The target is bacterial Partition protein C.

Target sequence, possibly a single domain: MQNMTLKQLRTTHAVGGLVAAQIIGQGQSFVVTADARTGVRVVLVRNSDGQPRMFSDAETALKLLRNVGFVHVTAELSYWRPEQAEITNKRKAS

Starting antibody Fv, with heavy and light chains each numbered sequentially: VH: QVQLVQSGAEVKKPGASVKVSCKGSGYTFTGSLMHWVRQAPGQRLEWIGEIDLFDDKTKYNQKFKGRVTLTVDISASTAYMELSSLRSEDTAVYYCARIGVTDSSNNPEHIWGQGTLVTVSS VL: DVVMTQSPLSLPVTPGEPASISCRSSQSLLDFLEINNLIWYLQKPGQSPQLLIHGGSNRASGVPDRFSGSGSGTDFTLKISRVEAEDVGVYYCMQAFSDPSTFGQGTKVEIK

The predicted pose of the binder on its target:
């Protein structure tokens, strides 16, 4: 999986290099990925440190993708854990 | 169907400014970049700059040395390009273009306005 | 700036015959995803440019398969397998890899 900044995502999309986009749940957050026409999957990273950009809610991730120009987005929810990540000894998941 | 309709032709004197409008229709107007490109007679197409229709962030070709300003009025679905300190070399057809718009299958779709002739003459 | 150089600049063709247009960039347009950041436009007489080929080789929607793009890096070719009357106009290559985006000079295709 290759890293892509938002600038690179916009540029690659503009030349038709990205054929699909996803939001992928990971714990309490989502990451944004896209599929290149060459078959490579890329992950959106922060320009400042090159780490995956984490979105605390799906709407923000979807708004970013719509702004780039995607109108179809797949959500992958297998590893999405919307429950609170921390459970104190006074609270139990039912 | 998305369309871009530009303002009519303009005749200007050297040193003046011109503001070209580009009115869009369609539900994706605010979710993409608007590019501006010009073509002088007998010359190649030349990129002027771009504006993000969502957050108004702009990027300019340095050739224009701060003479160009791109703006957007979301409520009117209209983008604007203003070029100041006009010279005779600025005589060209000016286009707005939406790049990065996709159809329902995520295929790229580039939509261009009809062009606006700006003539700069003494 | 990335310089885009097209040849030929004028291309008279007989209907039904093939045509070939070359575009060379002053630096590679191939990105780390192995995608060529090259676009081909056609500007028909009196019209705005229209997208023909993106990514160096991918036909845009509605573009006939007589149009094909090839090449990579710095050298790209647009081919028309059998030129038709509606194919007349000026063909431009454009790079979208490096700011500012830049265009080739254009190739005027005419029926002779």
């Amino acid at each position: 999986m290759q890293n892509m900044t938002l600038k690179q995502l916009r540029t690659t999309h503009a030349v038709g290099g990205l054929v699909a986009a996803q939001i992928i749940g990971q714990g309490q957050s989502f990451v944004v990925t896209a599929d290149a026409r060459t078959g490579v999957r890329v992950v959106l990273v922060r320009n400042s440190d090159g780490q995956p950009r984490m979105f605390s809610d799906a709407e923000t991730a979807l708004k970013l993708l719509r702004n780039v120009g995607f109108v179809h987005v797949t959500a992958e929810l297998s590893y999405w854990r919307p429950e609170q990540a921390e459970i104190t000894n006074k609270r139990k998941a039912s | 169907q998305v369309q871009l309709v530009q303002s009519g032709a303009e005749v200007k004197k050297p040193g003046a400014s011109v503001k070209v409008s580009c009115k869009g229709s369609g539900y994706t107007f605010t979710g993409s970049l608007m590019h501006w490109v010009r073509q002088a007679p007998g010359q190649r197409l030349e990129w002027i700059g771009e504006i993000d229709l969502f957050d108004d962030k702009t990027k300019y070709n340095q050739k224009f040395k701060g003479r160009v300003t791109l703006t957007v009025d979301i409520s009117a679905s209209t983008a604007y390009m203003e070029l100041s300190s006009l010279r005779s070399e600025d005589t060209a057809v000016y286009y707005c273009a939406r790049i990065g718009v996709t159809d329902s299958s995520n295929n790229p779709e580039h939509i261009w306005g009809q062009g606006t002739l700006v003539t700069v003459s003494s | 700036d990335v310089v885009m150089t097209q040849s030929p600049l004028s291309l008279p063709v007989t209907p039904g015959e093939p045509a070939s247009i070359s575009c060379r960039s002053s630096q590679s347009l191939l990105d780390f995803l192995e995608i060529n950041n090259l676009i081909w436009y056609l500007q028909k007489p009196g019209q705005s440019p229209q997208l023909l080929i993106h990514g160096g080789s991918n036909r845009a929607s509605g573009v006939p398969d007589r149009f094909s793009g090839s090449g990579s890096g710095t050298d790209f070719t647009l081919k028309i397998s059998r030129v038709e009357a509606e194919d007349v106009g000026v063909y431009y290559c454009m790079q979208a890899f490096s700011d500012p985006s830049t265009f080739g000079q254009g190739t005027k295709v005419e029926i002779k």

All structures and outcomes here come from computation, so the rankings reflect predicted interfaces rather than measured affinities.

The first variant carries light I35L, at a CDR-L1 isoleucine that rests against target Gly17. It is a poorer predicted binder than the starting design, which remains the template for further changes. No reliable pose emerges, so a preference for isoleucine's branching is only a guess.

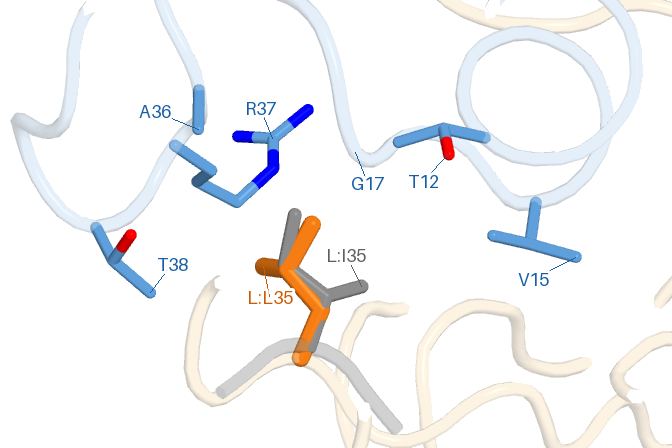
Light I35L near target Val15, Gly17 and Thr38, with the old side chain gray, the new one orange and target residues blue. Each close-up shows one of several predicted models, with close polar atoms joined by dashes; some don't hold up in repeat predictions, and the text doesn't count them.

Heavy G31Q gives a side chain to a CDR-H1 glycine that only grazes target Arg66 through Gly69. Predicted binding is about the same, and the template stays. The glutamine lies against target Arg66 and hydrogen-bonds to its backbone, and heavy Leu33 meets target Arg10. However, heavy Tyr27 loses its backbone bond to that same Arg66, so gains and losses may cancel.

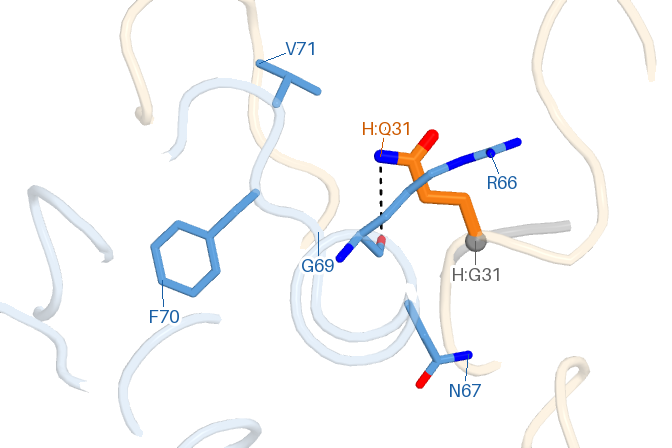
Heavy G31Q beside target Arg66, Asn67 and Gly69.

Light N37F replaces a polar CDR-L1 asparagine that touches target Val15. This variant outperforms the template in silico and takes its place. The phenylalanine spans target Thr11, Thr12 and Val15. Elsewhere, heavy Asn106 gains contact with target Phe70, while heavy Tyr27 and Gly100 lose backbone hydrogen bonds. The ring probably helps by covering the methyl groups on this face of the target helix.

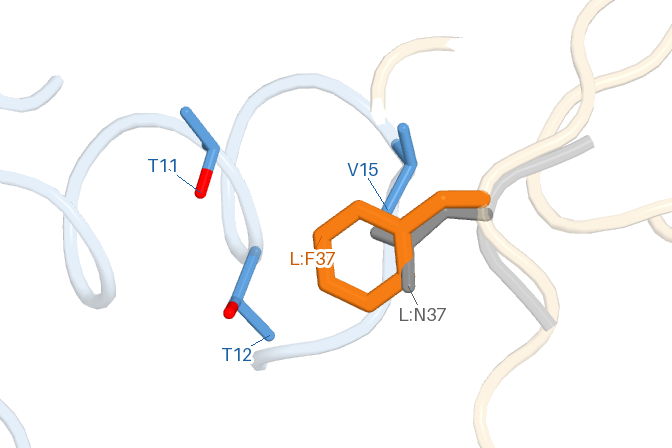
Light N37F with target Thr11, Thr12 and Val15.

Light F37I exchanges that ring, lying across target Thr11, Thr12 and Val15, for a smaller hydrophobic group. The change is predicted to impair binding, so phenylalanine stays. Isoleucine reaches only Val15, and heavy Asn106 leaves target Phe70, although heavy Thr102 gains a hydrogen bond to target His13. Hydrophobicity without the ring's breadth seems insufficient.

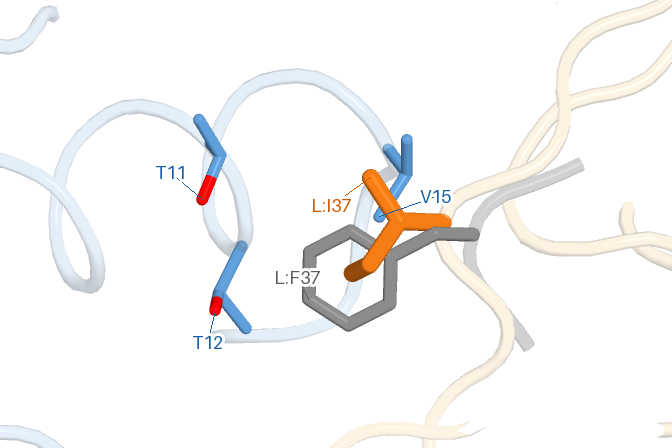
Light F37I against target Thr11, Thr12 and Val15.

In CDR-H3, heavy N106T alters an asparagine that contacts target Phe70 and His72 and makes backbone-mediated hydrogen bonds with target His13, Val71 and His72. The variant ties with the template in silico and is set aside. Threonine instead bonds through its backbone to target Arg37, and heavy Ser104 loses its bond to target His72. The asparagine's contacts may therefore bring little net benefit.

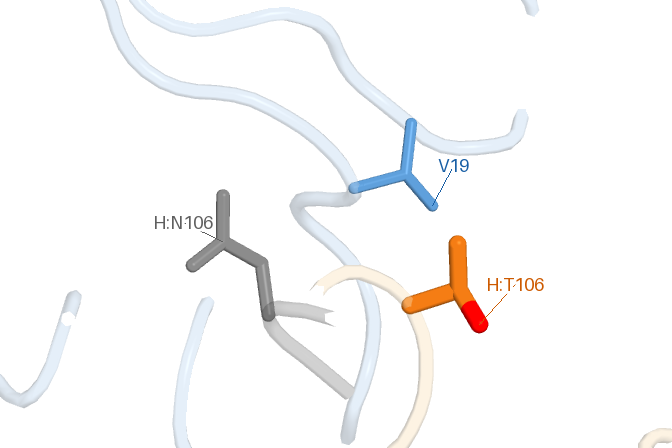
Heavy N106T near target Val19, with the old binder overlaid on the new pose.

Heavy S104P puts proline where serine's backbone hydrogen-bonds to target His72. Predicted binding hardly moves, and serine is retained. Proline keeps the bond, suggesting that the serine hydroxyl is dispensable. Heavy Tyr27 and Thr102 gain contacts while heavy Asn106 loses one, with no evident net effect.

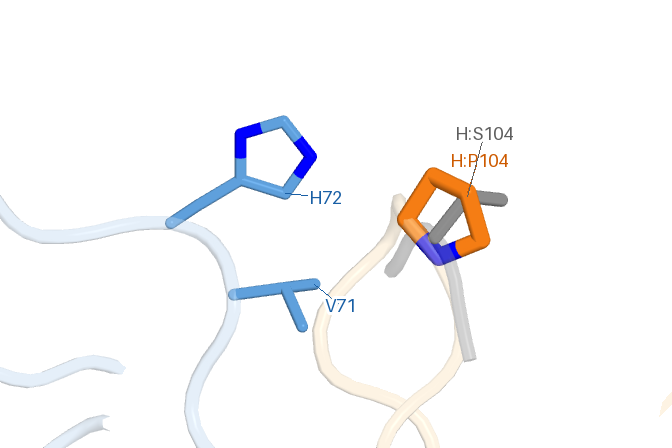
Heavy S104P next to target Val71 and His72.

Light G55F adds a ring to a CDR-L2 glycine that is hydrogen-bonded, backbone to backbone, with target Val15. The result is a far poorer predicted binder and is dropped. The complex cannot be modelled with confidence, but such a close backbone approach plausibly leaves no space for a bulky side chain.

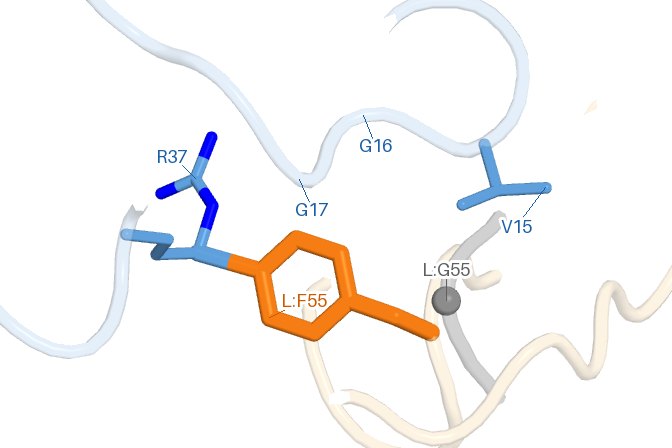
Light G55F with target Val15, Gly16, Gly17 and Arg37.

Heavy G100Y enlarges a CDR-H3 glycine that, in this template, just brushes target His13, Val68 and Gly69. The change is neutral in silico and is not kept. Tyrosine finds no lasting contact with the target, which may explain why it adds nothing.

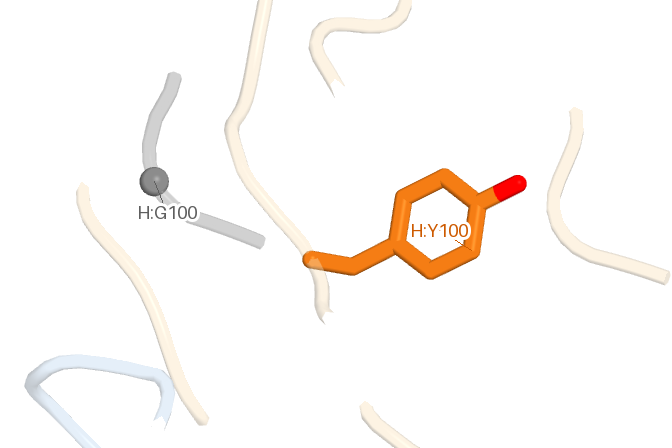
Heavy G100Y with the old binder overlaid on the new pose and no target residue near enough to draw.

Light L33A shortens a CDR-L1 leucine nestled among target Gln2, Met4, Val40 and Val42, with its backbone bonded to target Thr38. The variant underperforms in silico, so leucine remains. Alanine preserves the hydrogen bond but gives up the packing, implying that it matters to cover this largely hydrophobic patch on the target's strands.

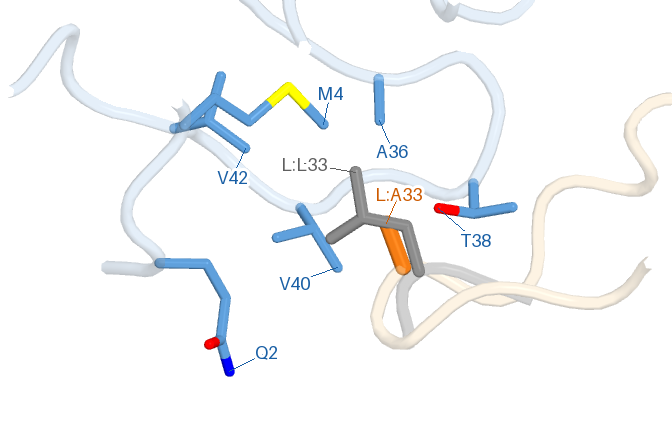
Light L33A among target Gln2, Met4, Thr38, Val40 and Val42.

Light G55W places tryptophan at the glycine whose backbone pairs with target Val15. It is predicted to impair binding severely, and glycine stays. As with phenylalanine, no dependable pose is found. Both results fit a site too tight for an aromatic group, though neither tests a small side chain.

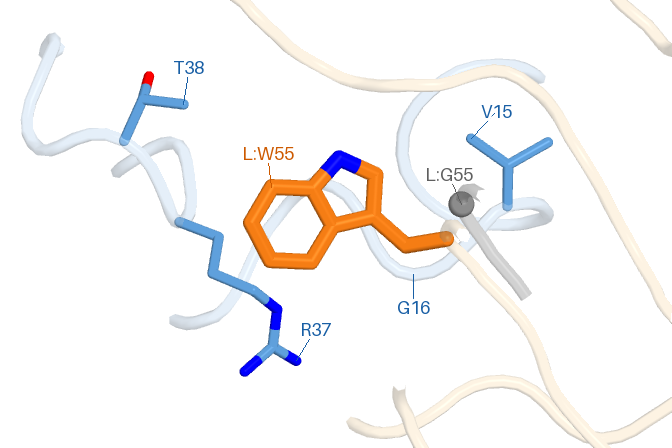
Light G55W near target Val15, Gly16, Arg37 and Thr38.

Heavy N106G removes the side chain of the asparagine that engages target His13 and Phe70 through His72. This is a better predicted binder and becomes the template, carrying light Phe37 along. Glycine only skims target Val71 and His72, while heavy Gly100 recovers its backbone bond to target His13. Since threonine also shed the asparagine's contacts but brought no gain, glycine's flexibility may be what lets the loop settle more favorably.

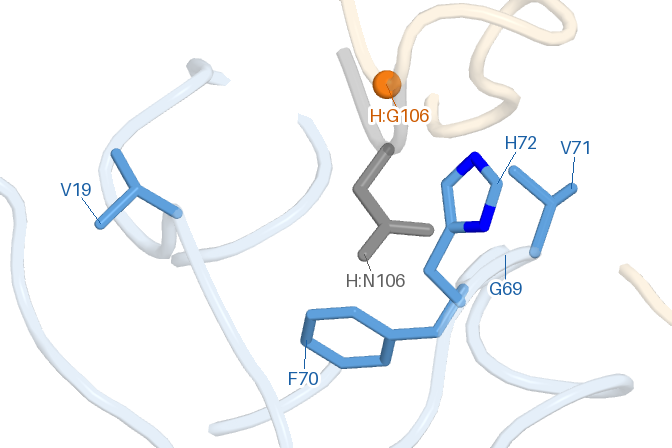
Heavy N106G alongside target Phe70, Val71 and His72.

In the same loop, heavy T102P replaces a threonine that hydrogen-bonds to the backbone of target Gly69. It underperforms the new template in silico and is discarded. Proline leans on target Gly69 and Val71, and heavy Ile99 reaches target Ala14, but the threonine's bond disappears, as do backbone bonds from heavy Gly100 and Ser104. The added packing apparently cannot repay those losses.

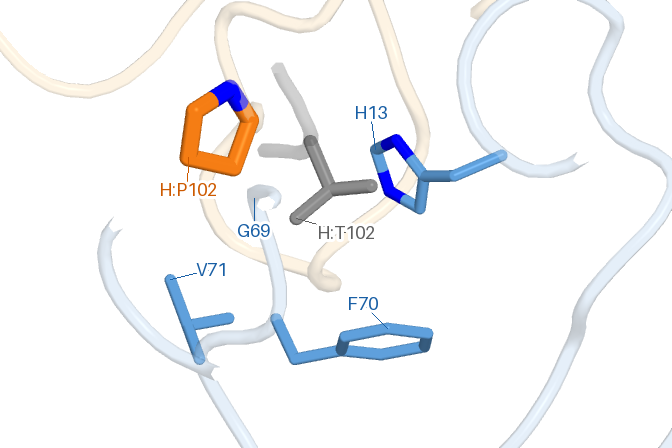
Heavy T102P with target His13, Gly69, Phe70 and Val71.

Light H54Y changes a framework histidine that sits against target Val15 and Gly16 and hydrogen-bonds to the valine's backbone. The variant is a poorer predicted binder, leaving the template as it was. Tyrosine maintains the packing without the bond, probably because its hydroxyl cannot stand where histidine's ring nitrogen does.

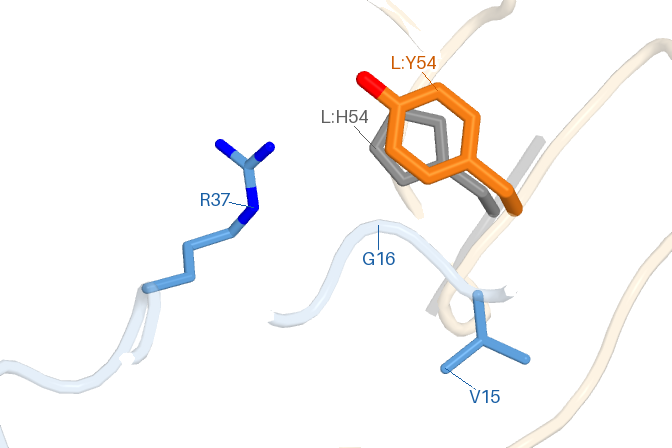
Light H54Y beside target Val15, Gly16 and Arg37.

Heavy S32Q lengthens a CDR-H1 serine in faint contact with target Asn67. The change is predicted to impair binding and is not adopted. Glutamine makes only glancing contact with target Arg10 and Asn67, while heavy Leu33 comes away from that arginine. The longer side chain may disturb its neighbor while offering little itself.

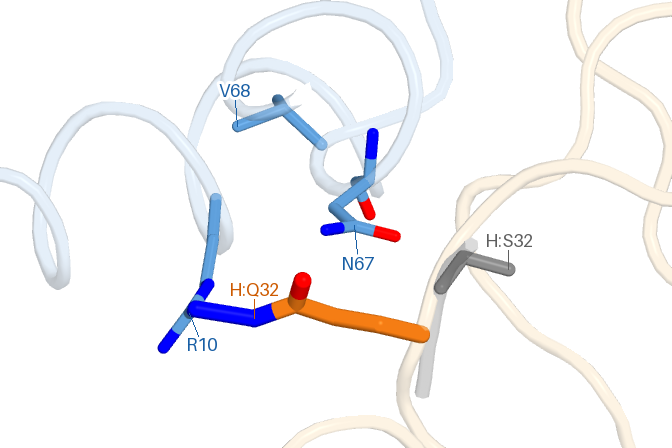
Heavy S32Q near target Arg10, Asn67 and Val68.

Light A96L extends a CDR-L3 alanine that scarcely reaches target Thr11 and Val15. It is predicted to improve binding and joins the template. Leucine fits against target Ala14 and Val15, likely filling a hydrophobic gap beside the helix that light Phe37 already covers.

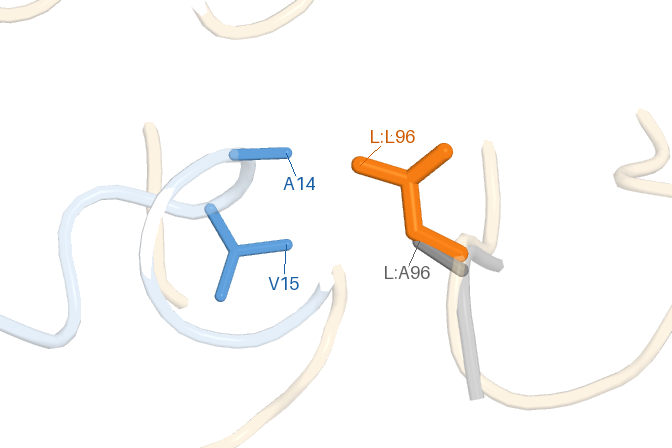
Light A96L with target Ala14 and Val15.

Light F37L substitutes leucine for the ring over target Thr11, Thr12 and Val15. This variant underperforms by a wide margin in silico, and the ring is retained. Like isoleucine, leucine holds only Val15, and light Leu96 also loses touch with target Ala14. Phenylalanine may thus both cover the helix and support the packing next to it.

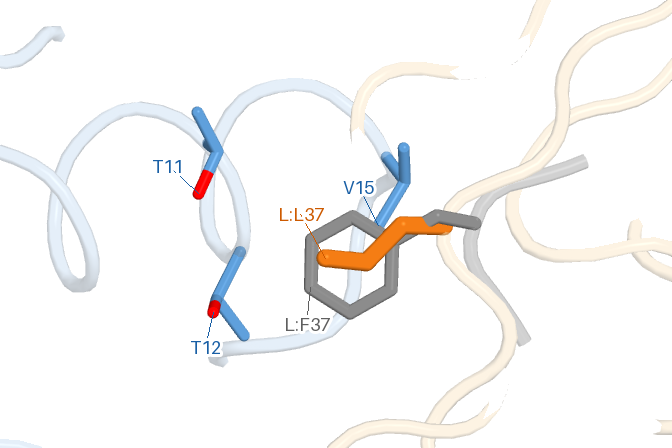
Light F37L facing target Thr11, Thr12 and Val15.

Light F32Q puts a polar side chain in place of a CDR-L1 phenylalanine lying on target Gln2 and Met4. It is a comparable predicted binder and is not carried forward. Glutamine keeps just a trace of contact with Gln2, while heavy Thr102 gains a bond to target His13 and packing with target Val71. Either this ring contributes little or those gains offset its loss.

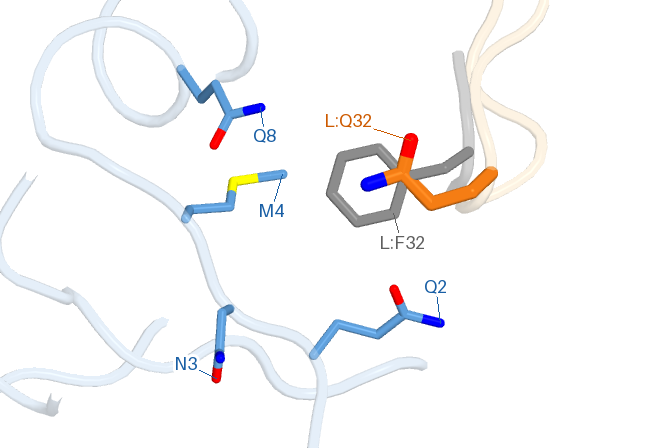
Light F32Q by target Gln2, Asn3, Met4 and Gln8.

Light I39Y brings a larger residue to a CDR-L1 position at the fringe of target Ala14 and Val15. It is a much poorer predicted binder, so isoleucine stays. Crowding is possible, but with no trustworthy pose, the contacts cannot explain the result.

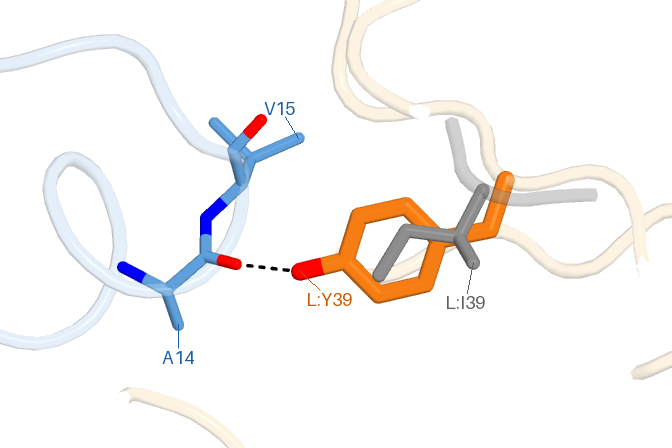
Light I39Y next to target Ala14 and Val15.

The best design of the series combines light N37F, heavy N106G and light A96L. It is a far better predicted binder than the start, and its interface is modelled with moderate confidence.

Final sequence: VH: QVQLVQSGAEVKKPGASVKVSCKGSGYTFTGSLMHWVRQAPGQRLEWIGEIDLFDDKTKYNQKFKGRVTLTVDISASTAYMELSSLRSEDTAVYYCARIGVTDSSGNPEHIWGQGTLVTVSS VL: DVVMTQSPLSLPVTPGEPASISCRSSQSLLDFLEINFLIWYLQKPGQSPQLLIHGGSNRASGVPDRFSGSGSGTDFTLKISRVEAEDVGVYYCMQLFSDPSTFGQGTKVEIK

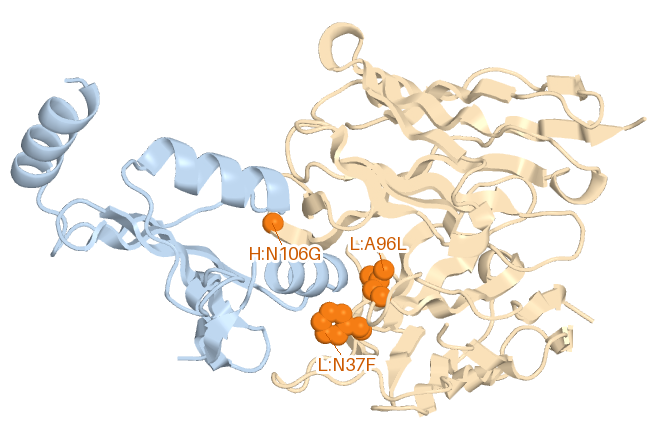
The whole final complex, with the target pale blue, the binder pale orange and side chains that differ from the start as orange spheres.

For this target, the predictions favor close hydrophobic cover of its helix from Thr11 to Val15, with a broad ring at light 37 and leucine at light 96. They also favor leucine at light 33, over target Met4, Val40 and Val42, and isoleucine at light 35 and 39 over the alternatives tried. The target's backbone appears to want well-placed hydrogen-bond partners: light His54 and Gly55 for Val15, and heavy Thr102 for Gly69. Glycine is preferred at heavy 106, and a small serine at heavy 32. Modelled salt bridges link heavy Asp52 to target Arg10 and light Asp99 to target Lys7, though no variant tests them.

The changes tried at heavy 31, 100 and 104 and light 32 make little computed difference. What the predictions disfavor is aromatic bulk at light 39 or 55, smaller side chains at light 33 or 37, and replacements that sacrifice the hydrogen bonds of light His54 or heavy Thr102.